Client: The target is a DUF4258 domain-containing protein from Clostridia, possibly just one domain of it: MNREAVEKINAALSNPIQYTEKAARDMKKAHFDEEMLKKILTSPRKVEESGENTYILHGDKTAKVKVEITQDTSLIVHWFEYNKVAFVF

The starting binder is a nanobody: EVQLVESGGGLVQPGGSLRLSCTASGMDVEFAALGWYRQAPGNQRELAATINFFGTANYADSVKGRFTISRDKNTVYLQMNSLKPEDTAVYYCHLRQFEIFSGRPDYWGQGTQVTVSS

Predicted starting complex, target first:
């Protein structure tokens, strides 16, 4: 199950990653680049289903990201949180 | 109002080069995805290249190794080298911004013609 989600995410990585303005802005503030994001996407510590083709992936420490996989296999980052989970959505 | 203004198209011989430019105005585009799509007569519009706000580029297989996308502030560029007749198309600048709770608007330029012919 978690393995299937990671496989879908890896397939989507052959296409450009798209970002909401909120996700992009929060990643920039945290100095969190796309290579760091891909490590979470390909080797997450934990994967939660958050809806249809929508997942919350947990990385090392307290980083986590919510992503959606579209019908055309594009990955959209909805939001990104780092170290202040209770206060940042 | 968002406007995308393209330039740099034209007629070139096979093996030649062209550089396309597109300048965005009317919104903050720092976090937007920018790109170039192309449409040959009788075909659907297809992706040629995109670049995200981190500067990470992605290319269609048909242009990989020959085209280079880059961005600087509100401007996106497409350097097209080793042009082939099959690259003949109208090239459209594209901007995409995604909001969590709203639609996913696309913005398009008017297109610039690239013709590769001997």
């Amino acid at each position: 199950m978690n393995r299937e989600a990671v496989e879908k995410i890896n397939a989507a990585l052959s296409n450009p990653i798209q970002y909401t303005e909120k996700a992009a802005r929060d990643m920039k503030k945290a100095h969190f680049d796309e290579e760091m994001l891909k490590k979470i996407l390909t080797s997450p510590r934990k994967v939660e289903e958050s809806g249809e083709n929508t997942y919350i992936l947990h990385g090392d420490k307290t980083a986590k990201v919510k992503v959606e996989i579209t019908q055309d296999t594009s990955l959209i980052v909805h939001w990104f949180e780092y170290n202040k989970v209770a206060f940042v959505f | 109002e968002v406007q995308l203004v393209e330039s740099g198209g034209g007629l070139v011989q096979p093996g030649g080069s062209l550089r396309l430019s597109c300048t965005a105005s009317g919104m903050d585009v720092e976090f937007a995805a920018l790109g170039w799509y192309r449409q040959a007569p009788g075909n659907q519009r297809e992706l040629a290249a995109t670049i995200n706000f981190f500067g990470t580029a992605n290319y269609a297989d048909s242009v990989k190794g020959r085209f280079t996308i880059s961005r600087d502030k509100n401007t996106v560029y497409l350097q097209m080298n080793s042009l082939k007749p099959e690259d003949t198309a109208v090239y459209y600048c594209h901007l995409r911004q995604f909001e969590i709770f709203s639609g996913r608007p696309d913005y398009w330029g008017q297109g610039t013609q690239v013709t590769v012919s001997s």

Where do they meet?

Consultant: The site spans the target's loop from Asn15 to Thr20, helical residues from Glu21 to Glu34, and a sheet face bearing Lys66, Glu68, Ile76 and His78. Numbering is sequential along each chain, not by an antibody scheme. Every structure and outcome here is a model's prediction, untested by experiment.

Client: Each trial mutates the nanobody's running best. What about Phe53 to Val in CDR2 with Glu99 to Ser in CDR3?

Consultant: Computed binding goes up, and both are kept. Val53 retains the contact with target Ala24 and adds Tyr19. Ser99 removes a negative charge near target Glu21, probably easing repulsion. Either could be responsible.

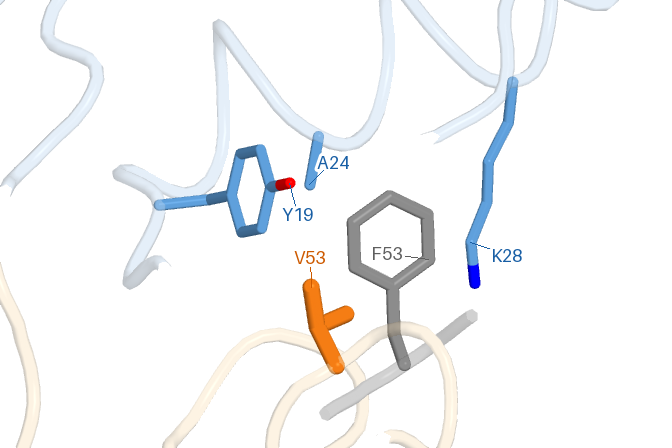
Phe53 to Val beside target Tyr19, Ala24 and Lys28, with the old side chain gray, the new orange and the target blue. Here and below, any dashes link polar atoms that lie close in one sampled model; the description keeps to bonds found in a majority of the models.

Client: Thr50 to Ala and Phe54 to Gly, in CDR2?

Consultant: Computed binding falls sharply, with no reliable placement of the nanobody. Thr50 only grazes target Pro16, whereas Phe54 lies against Tyr19, Met27, Lys28 and Glu34, so losing the ring is the likelier cause.

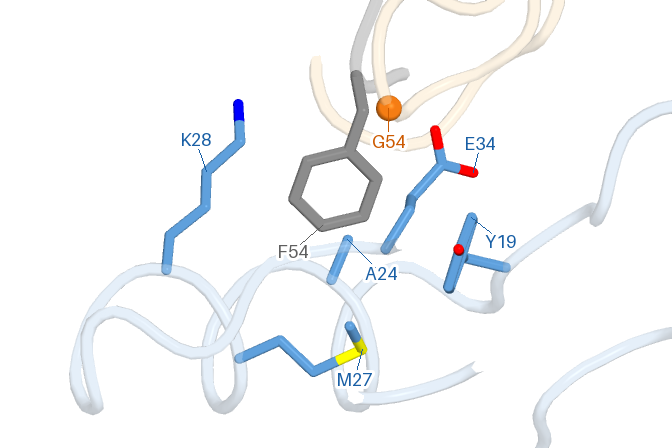
Phe54 to Gly, overlaid on the earlier pose, with target Tyr19, Met27, Lys28 and Glu34.

Client: Thr56 to Val in CDR2, with Arg104 to Leu in CDR3?

Consultant: They are predicted to destabilize the complex greatly, leaving its arrangement uncertain. These hydrocarbon side chains can replace neither Thr56's hydrogen bond to target Glu34 nor Arg104's salt bridge to Glu68.

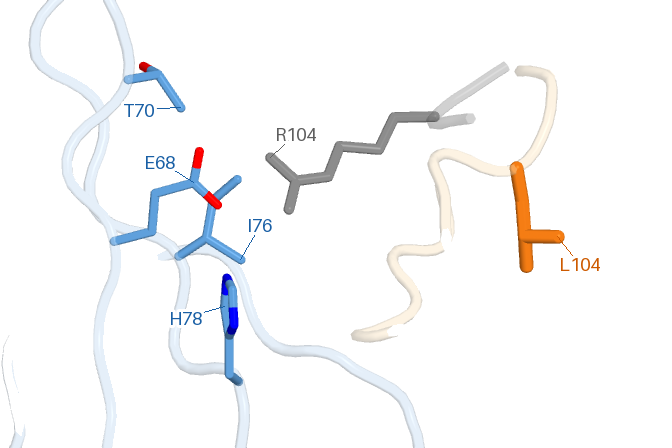
Arg104 to Leu near target Glu68, Thr70 and Ile76.

Client: Thr56 to Ala, with Ile100 to Glu in CDR3?

Consultant: This pair is predicted to stabilize the complex and joins the running best. Glu100 stays against target His78 and adds a salt bridge to Lys66, a plausible source of the gain. Ala56 gives up the hydrogen bond to Glu34, which appears dispensable.

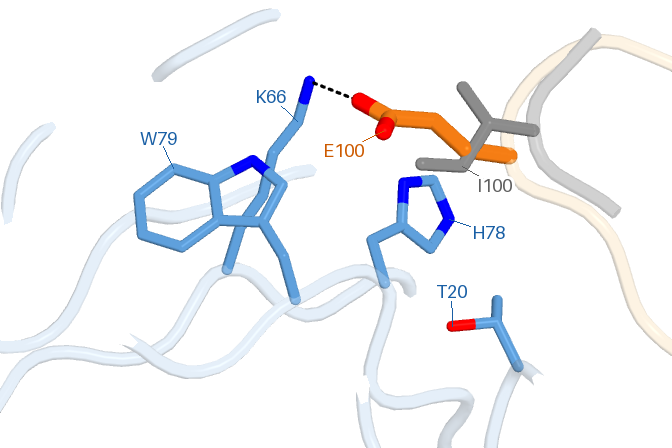
Ile100 to Glu beside target Lys66 and His78.

Client: Glu30 to Pro in CDR1, and Phe54 to Trp?

Consultant: Computed binding drops steeply. Pro30 loses the salt bridge to target Lys28 and may distort the loop. Trp54 keeps the phenylalanine's partners and adds Asp33, so a wider footprint guarantees nothing.

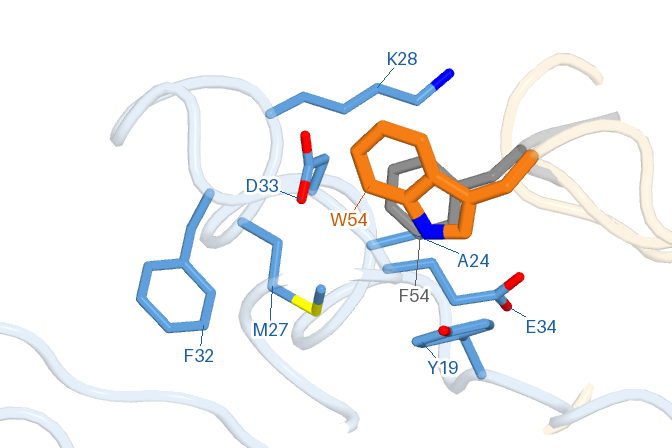
Phe54 to Trp among target Tyr19, Met27, Lys28, Asp33 and Glu34.

Client: Ser99 to Gly and Glu100 to Phe?

Consultant: Computed binding goes down. Phe100 cannot pair with target Lys66 and only skims His78, while Gly99 loses a faint contact with Thr20. The bridge from binder Arg104 to Glu68 also disappears, weakening the modelled hold on the sheet.

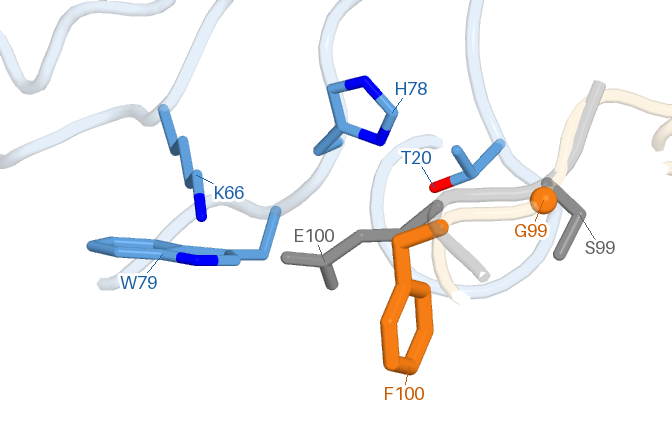
Glu100 to Phe and Ser99 to Gly near target Thr20, Lys66 and His78.

Client: Val53 to Arg and Asn58 to Tyr, in CDR2?

Consultant: A large destabilization is predicted, and no dependable binding geometry emerges. A long, charged arginine may fit badly in valine's place by target Tyr19 and Ala24, though a tyrosine next to Pro16 could also contribute.

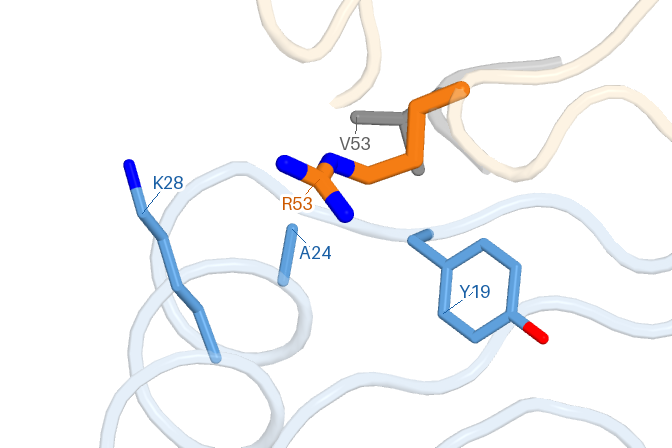
Val53 to Arg near target Tyr19, Ala24 and Lys28.

Client: Tyrosine for both Phe54 and Ala56?

Consultant: Computed binding goes far down. Tyr56 rests against target Glu34, but Tyr54 misses Lys28 and binder Val53 leaves Ala24. The extra bulk may shift CDR2 against the helix.

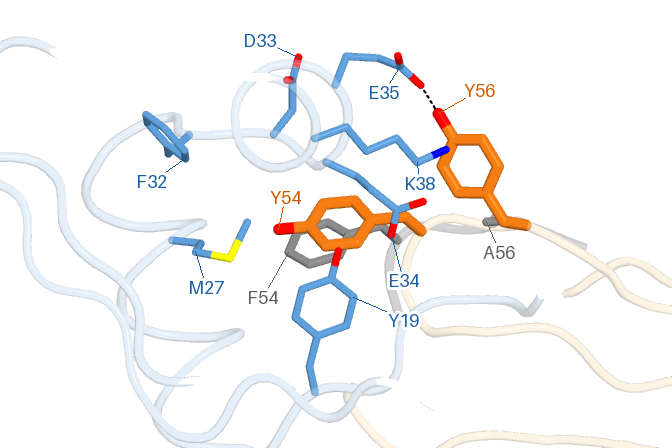
Phe54 to Tyr and Ala56 to Tyr near target Tyr19, Met27 and Glu34.

Client: Phe54 to Tyr, with Arg104 to Asn?

Consultant: The complex is predicted to be destabilized. The same Lys28 and Ala24 contacts vanish, pointing to Tyr54's hydroxyl as their common cause. The shorter, neutral Asn104 also loses target Glu68 and Ile76.

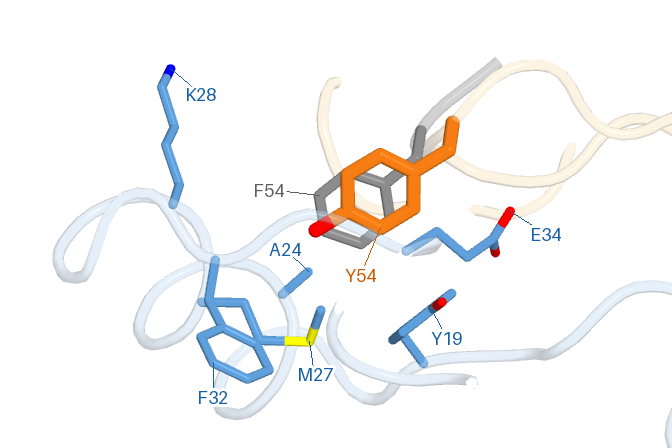
Phe54 to Tyr among target Tyr19, Ala24, Met27 and Lys28.

Client: Asn58 to Leu, with Phe98 to Tyr in CDR3?

Consultant: Computed binding rises, so both carry forward. Leu58 offers target Pro16 a nonpolar neighbour, and binder Asn52 now touches that proline too. Tyr98 keeps Gln18 and Ile76 but leaves Tyr19 and Thr20, so its contacts suggest no obvious benefit.

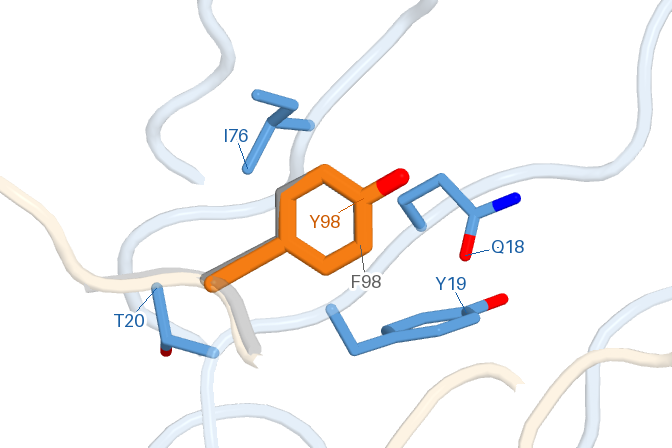
Phe98 to Tyr beside target Gln18, Tyr19, Thr20 and Ile76.

Client: Asn52 to Gly and Ala56 to Leu, in CDR2?

Consultant: These are predicted to destabilize the complex severely. Glycine forfeits Asn52's hydrogen bonds to target Glu34 and the Ile17 backbone, while Leu56 puts a greasy group against Glu34. CDR3 changes too: Glu100 leaves His78, and Arg104 trades Glu68 for Asp72.

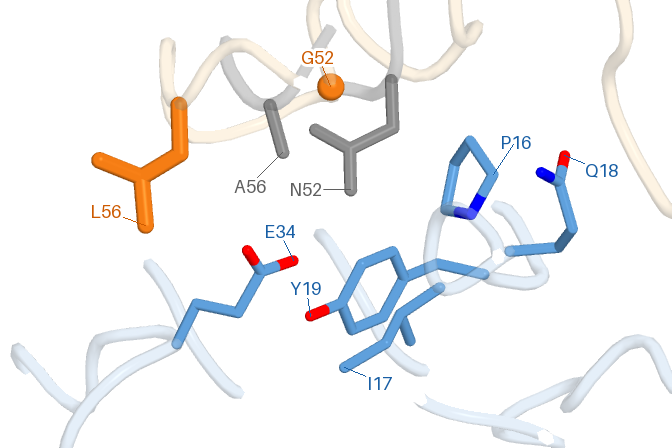
Asn52 to Gly and Ala56 to Leu near target Pro16, Ile17 and Glu34.

Client: Tyr98 to Ala and Arg104 to Tyr?

Consultant: Computed binding is essentially unchanged, and the running best stands. Ala98 keeps target Ile76 but loses Gln18. Tyr104 exchanges the salt bridge for contact with Glu68, Thr70 and Ile76, plus a hydrogen bond to the Gln71 backbone. That, and a new bridge from binder Arg96 to Asp72, may offset the losses.

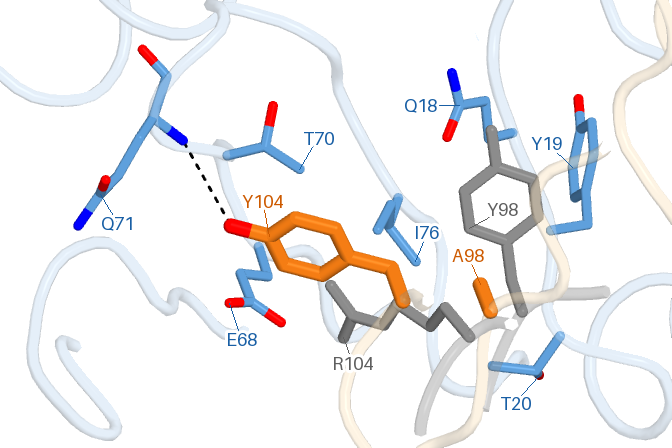
Arg104 to Tyr and Tyr98 to Ala near target Gln18, Glu68, Thr70, Gln71 and Ile76.

Client: Tyr98 to Phe and Ser99 to Asn?

Consultant: Together they lower computed binding. Phe98 still meets target Gln18 and Ile76, and Asn99 loses only a glancing touch on Thr20. The contacts leave this largely unexplained.

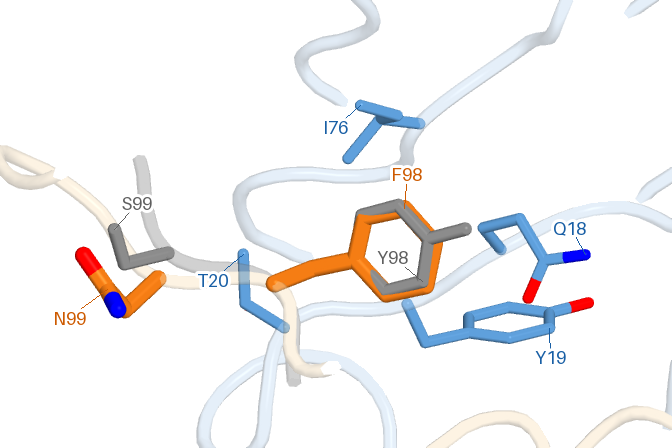
Tyr98 to Phe and Ser99 to Asn near target Gln18, Thr20 and Ile76.

Client: Leu58 to Phe and Ser99 to Arg?

Consultant: The prediction is a destabilized complex. Phe58 stays on target Pro16, but binder Asn52 loses that contact, perhaps displaced by the ring. Arg99, like serine, merely brushes Thr20 and finds no charge partner.

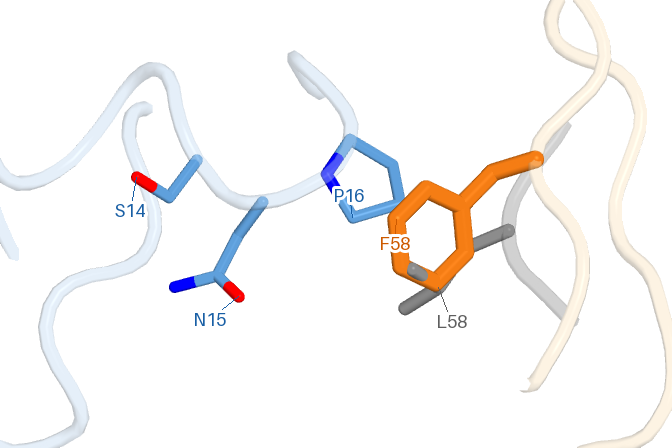
Leu58 to Phe beside target Asn15 and Pro16.

Client: Tyr98 to Phe and Glu100 to Asp?

Consultant: Computed binding declines. Phe98 regains target Tyr19 and Thr20, and Asp100 hydrogen-bonds to His78, but the Lys66 bridge is gone. Aspartate, one carbon shorter, probably cannot reach.

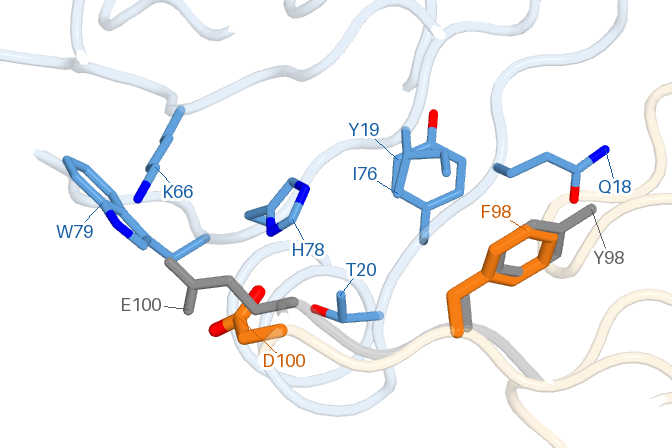
Tyr98 to Phe and Glu100 to Asp near target Tyr19, Thr20, Lys66 and His78.

Client: Ser99 to Gly and Arg104 to Leu?

Consultant: This trial is predicted to destabilize the complex. Leu104 holds neither target Glu68 nor Ile76, and binder Glu100 slips off His78. Gly99's light contacts with Thr20 and His78 seem poor compensation.

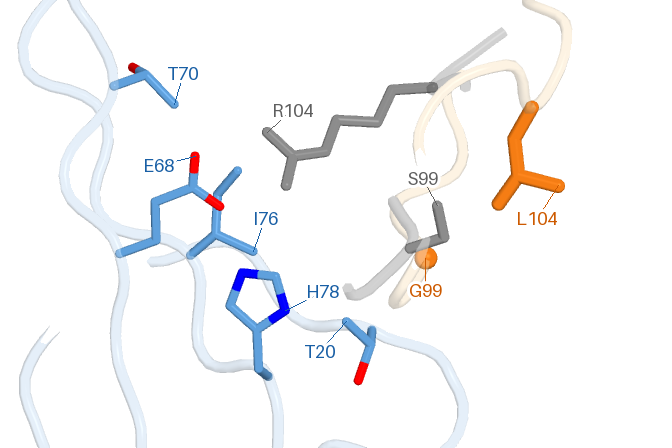
Arg104 to Leu and Ser99 to Gly near target Thr20, Glu68, Ile76 and His78.

Client: Glu30 to Trp and Phe31 to Lys, in CDR1?

Consultant: Computed binding goes down. Trp30 touches target Lys28 without pairing with its charge. Lys31 bridges to Glu21, but gives up the ring's cover of Ala24 and Arg25, and sits near Arg25's like charge.

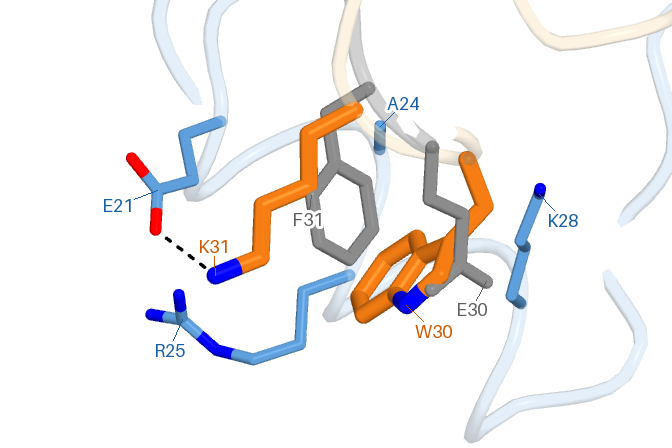
Phe31 to Lys and Glu30 to Trp beside target Glu21, Ala24, Arg25 and Lys28.

Client: Val53 to Leu and Tyr98 to Phe?

Consultant: Destabilization is predicted. Leu53 keeps target Tyr19 but loses Ala24, and binder Phe54 loses Lys28, suggesting valine fits better. Phe98 keeps tyrosine's partners, yet each reversion to it accompanies a decline, so the hydroxyl may help.

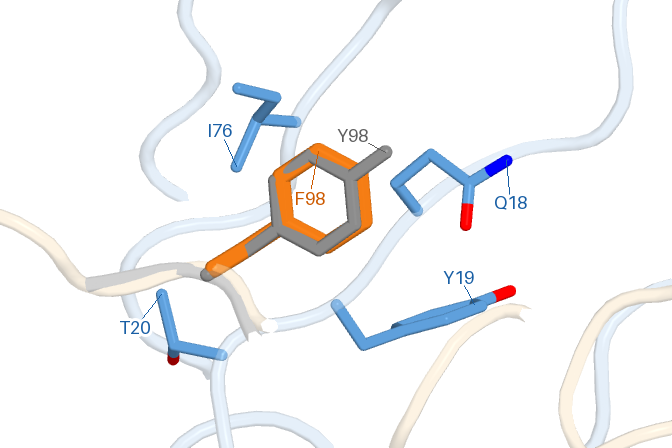
Tyr98 to Phe near target Gln18 and Ile76.

Client: Val29 to Ala in CDR1, with Leu58 to Lys?

Consultant: Computed binding goes up, and both are adopted. Lys58 keeps the contact with target Pro16 and adds a hydrogen bond to Asn15, suiting its long stem and polar tip. Neither residue at 29 steadily touches the target, so any effect there is presumably indirect.

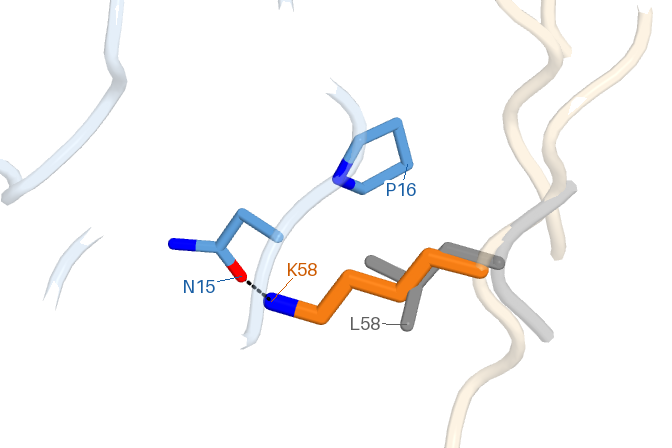
Leu58 to Lys beside target Asn15 and Pro16.

Client: Which design is best overall?

Consultant: That one, with computed binding far above the start and a confidently modelled interface. It carries Val29 to Ala, Phe53 to Val, Thr56 to Ala, Asn58 to Lys, Phe98 to Tyr, Glu99 to Ser and Ile100 to Glu.

Its sequence is: EVQLVESGGGLVQPGGSLRLSCTASGMDAEFAALGWYRQAPGNQRELAATINVFGAAKYADSVKGRFTISRDKNTVYLQMNSLKPEDTAVYYCHLRQYSEFSGRPDYWGQGTQVTVSS

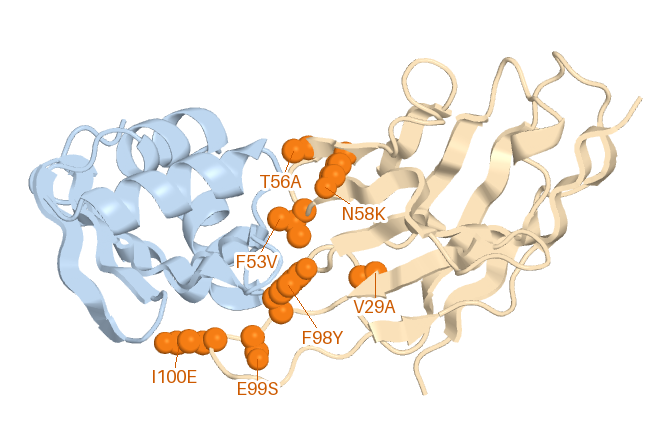
The final complex, target pale blue and binder pale orange, with side chains that differ from the start as orange spheres.

Client: So what does this target want from a binder?

Consultant: The predictions favor a nonpolar centre with matched charges around it. On the helical side, that means binder Phe31 over target Ala24 and Arg25, compact Val53 and Phe54 against Tyr19, and Glu30 paired with Lys28. Along the loop, they favor Asn52 linking the Ile17 backbone and Glu34, and Lys58 at Asn15 and Pro16. On the sheet, they favor Tyr98 on Ile76, Glu100 reaching Lys66, and Arg104 facing Glu68, although Tyr104 with Ala98 does about as well.

They disfavor replacing Phe54, enlarging Val53 or Ala56, shortening Glu100, and putting leucine or asparagine at 104. At 99, serine is preferred, and an acid near Glu21 looks best avoided. Because mutations come in pairs, each single-position preference remains an inference.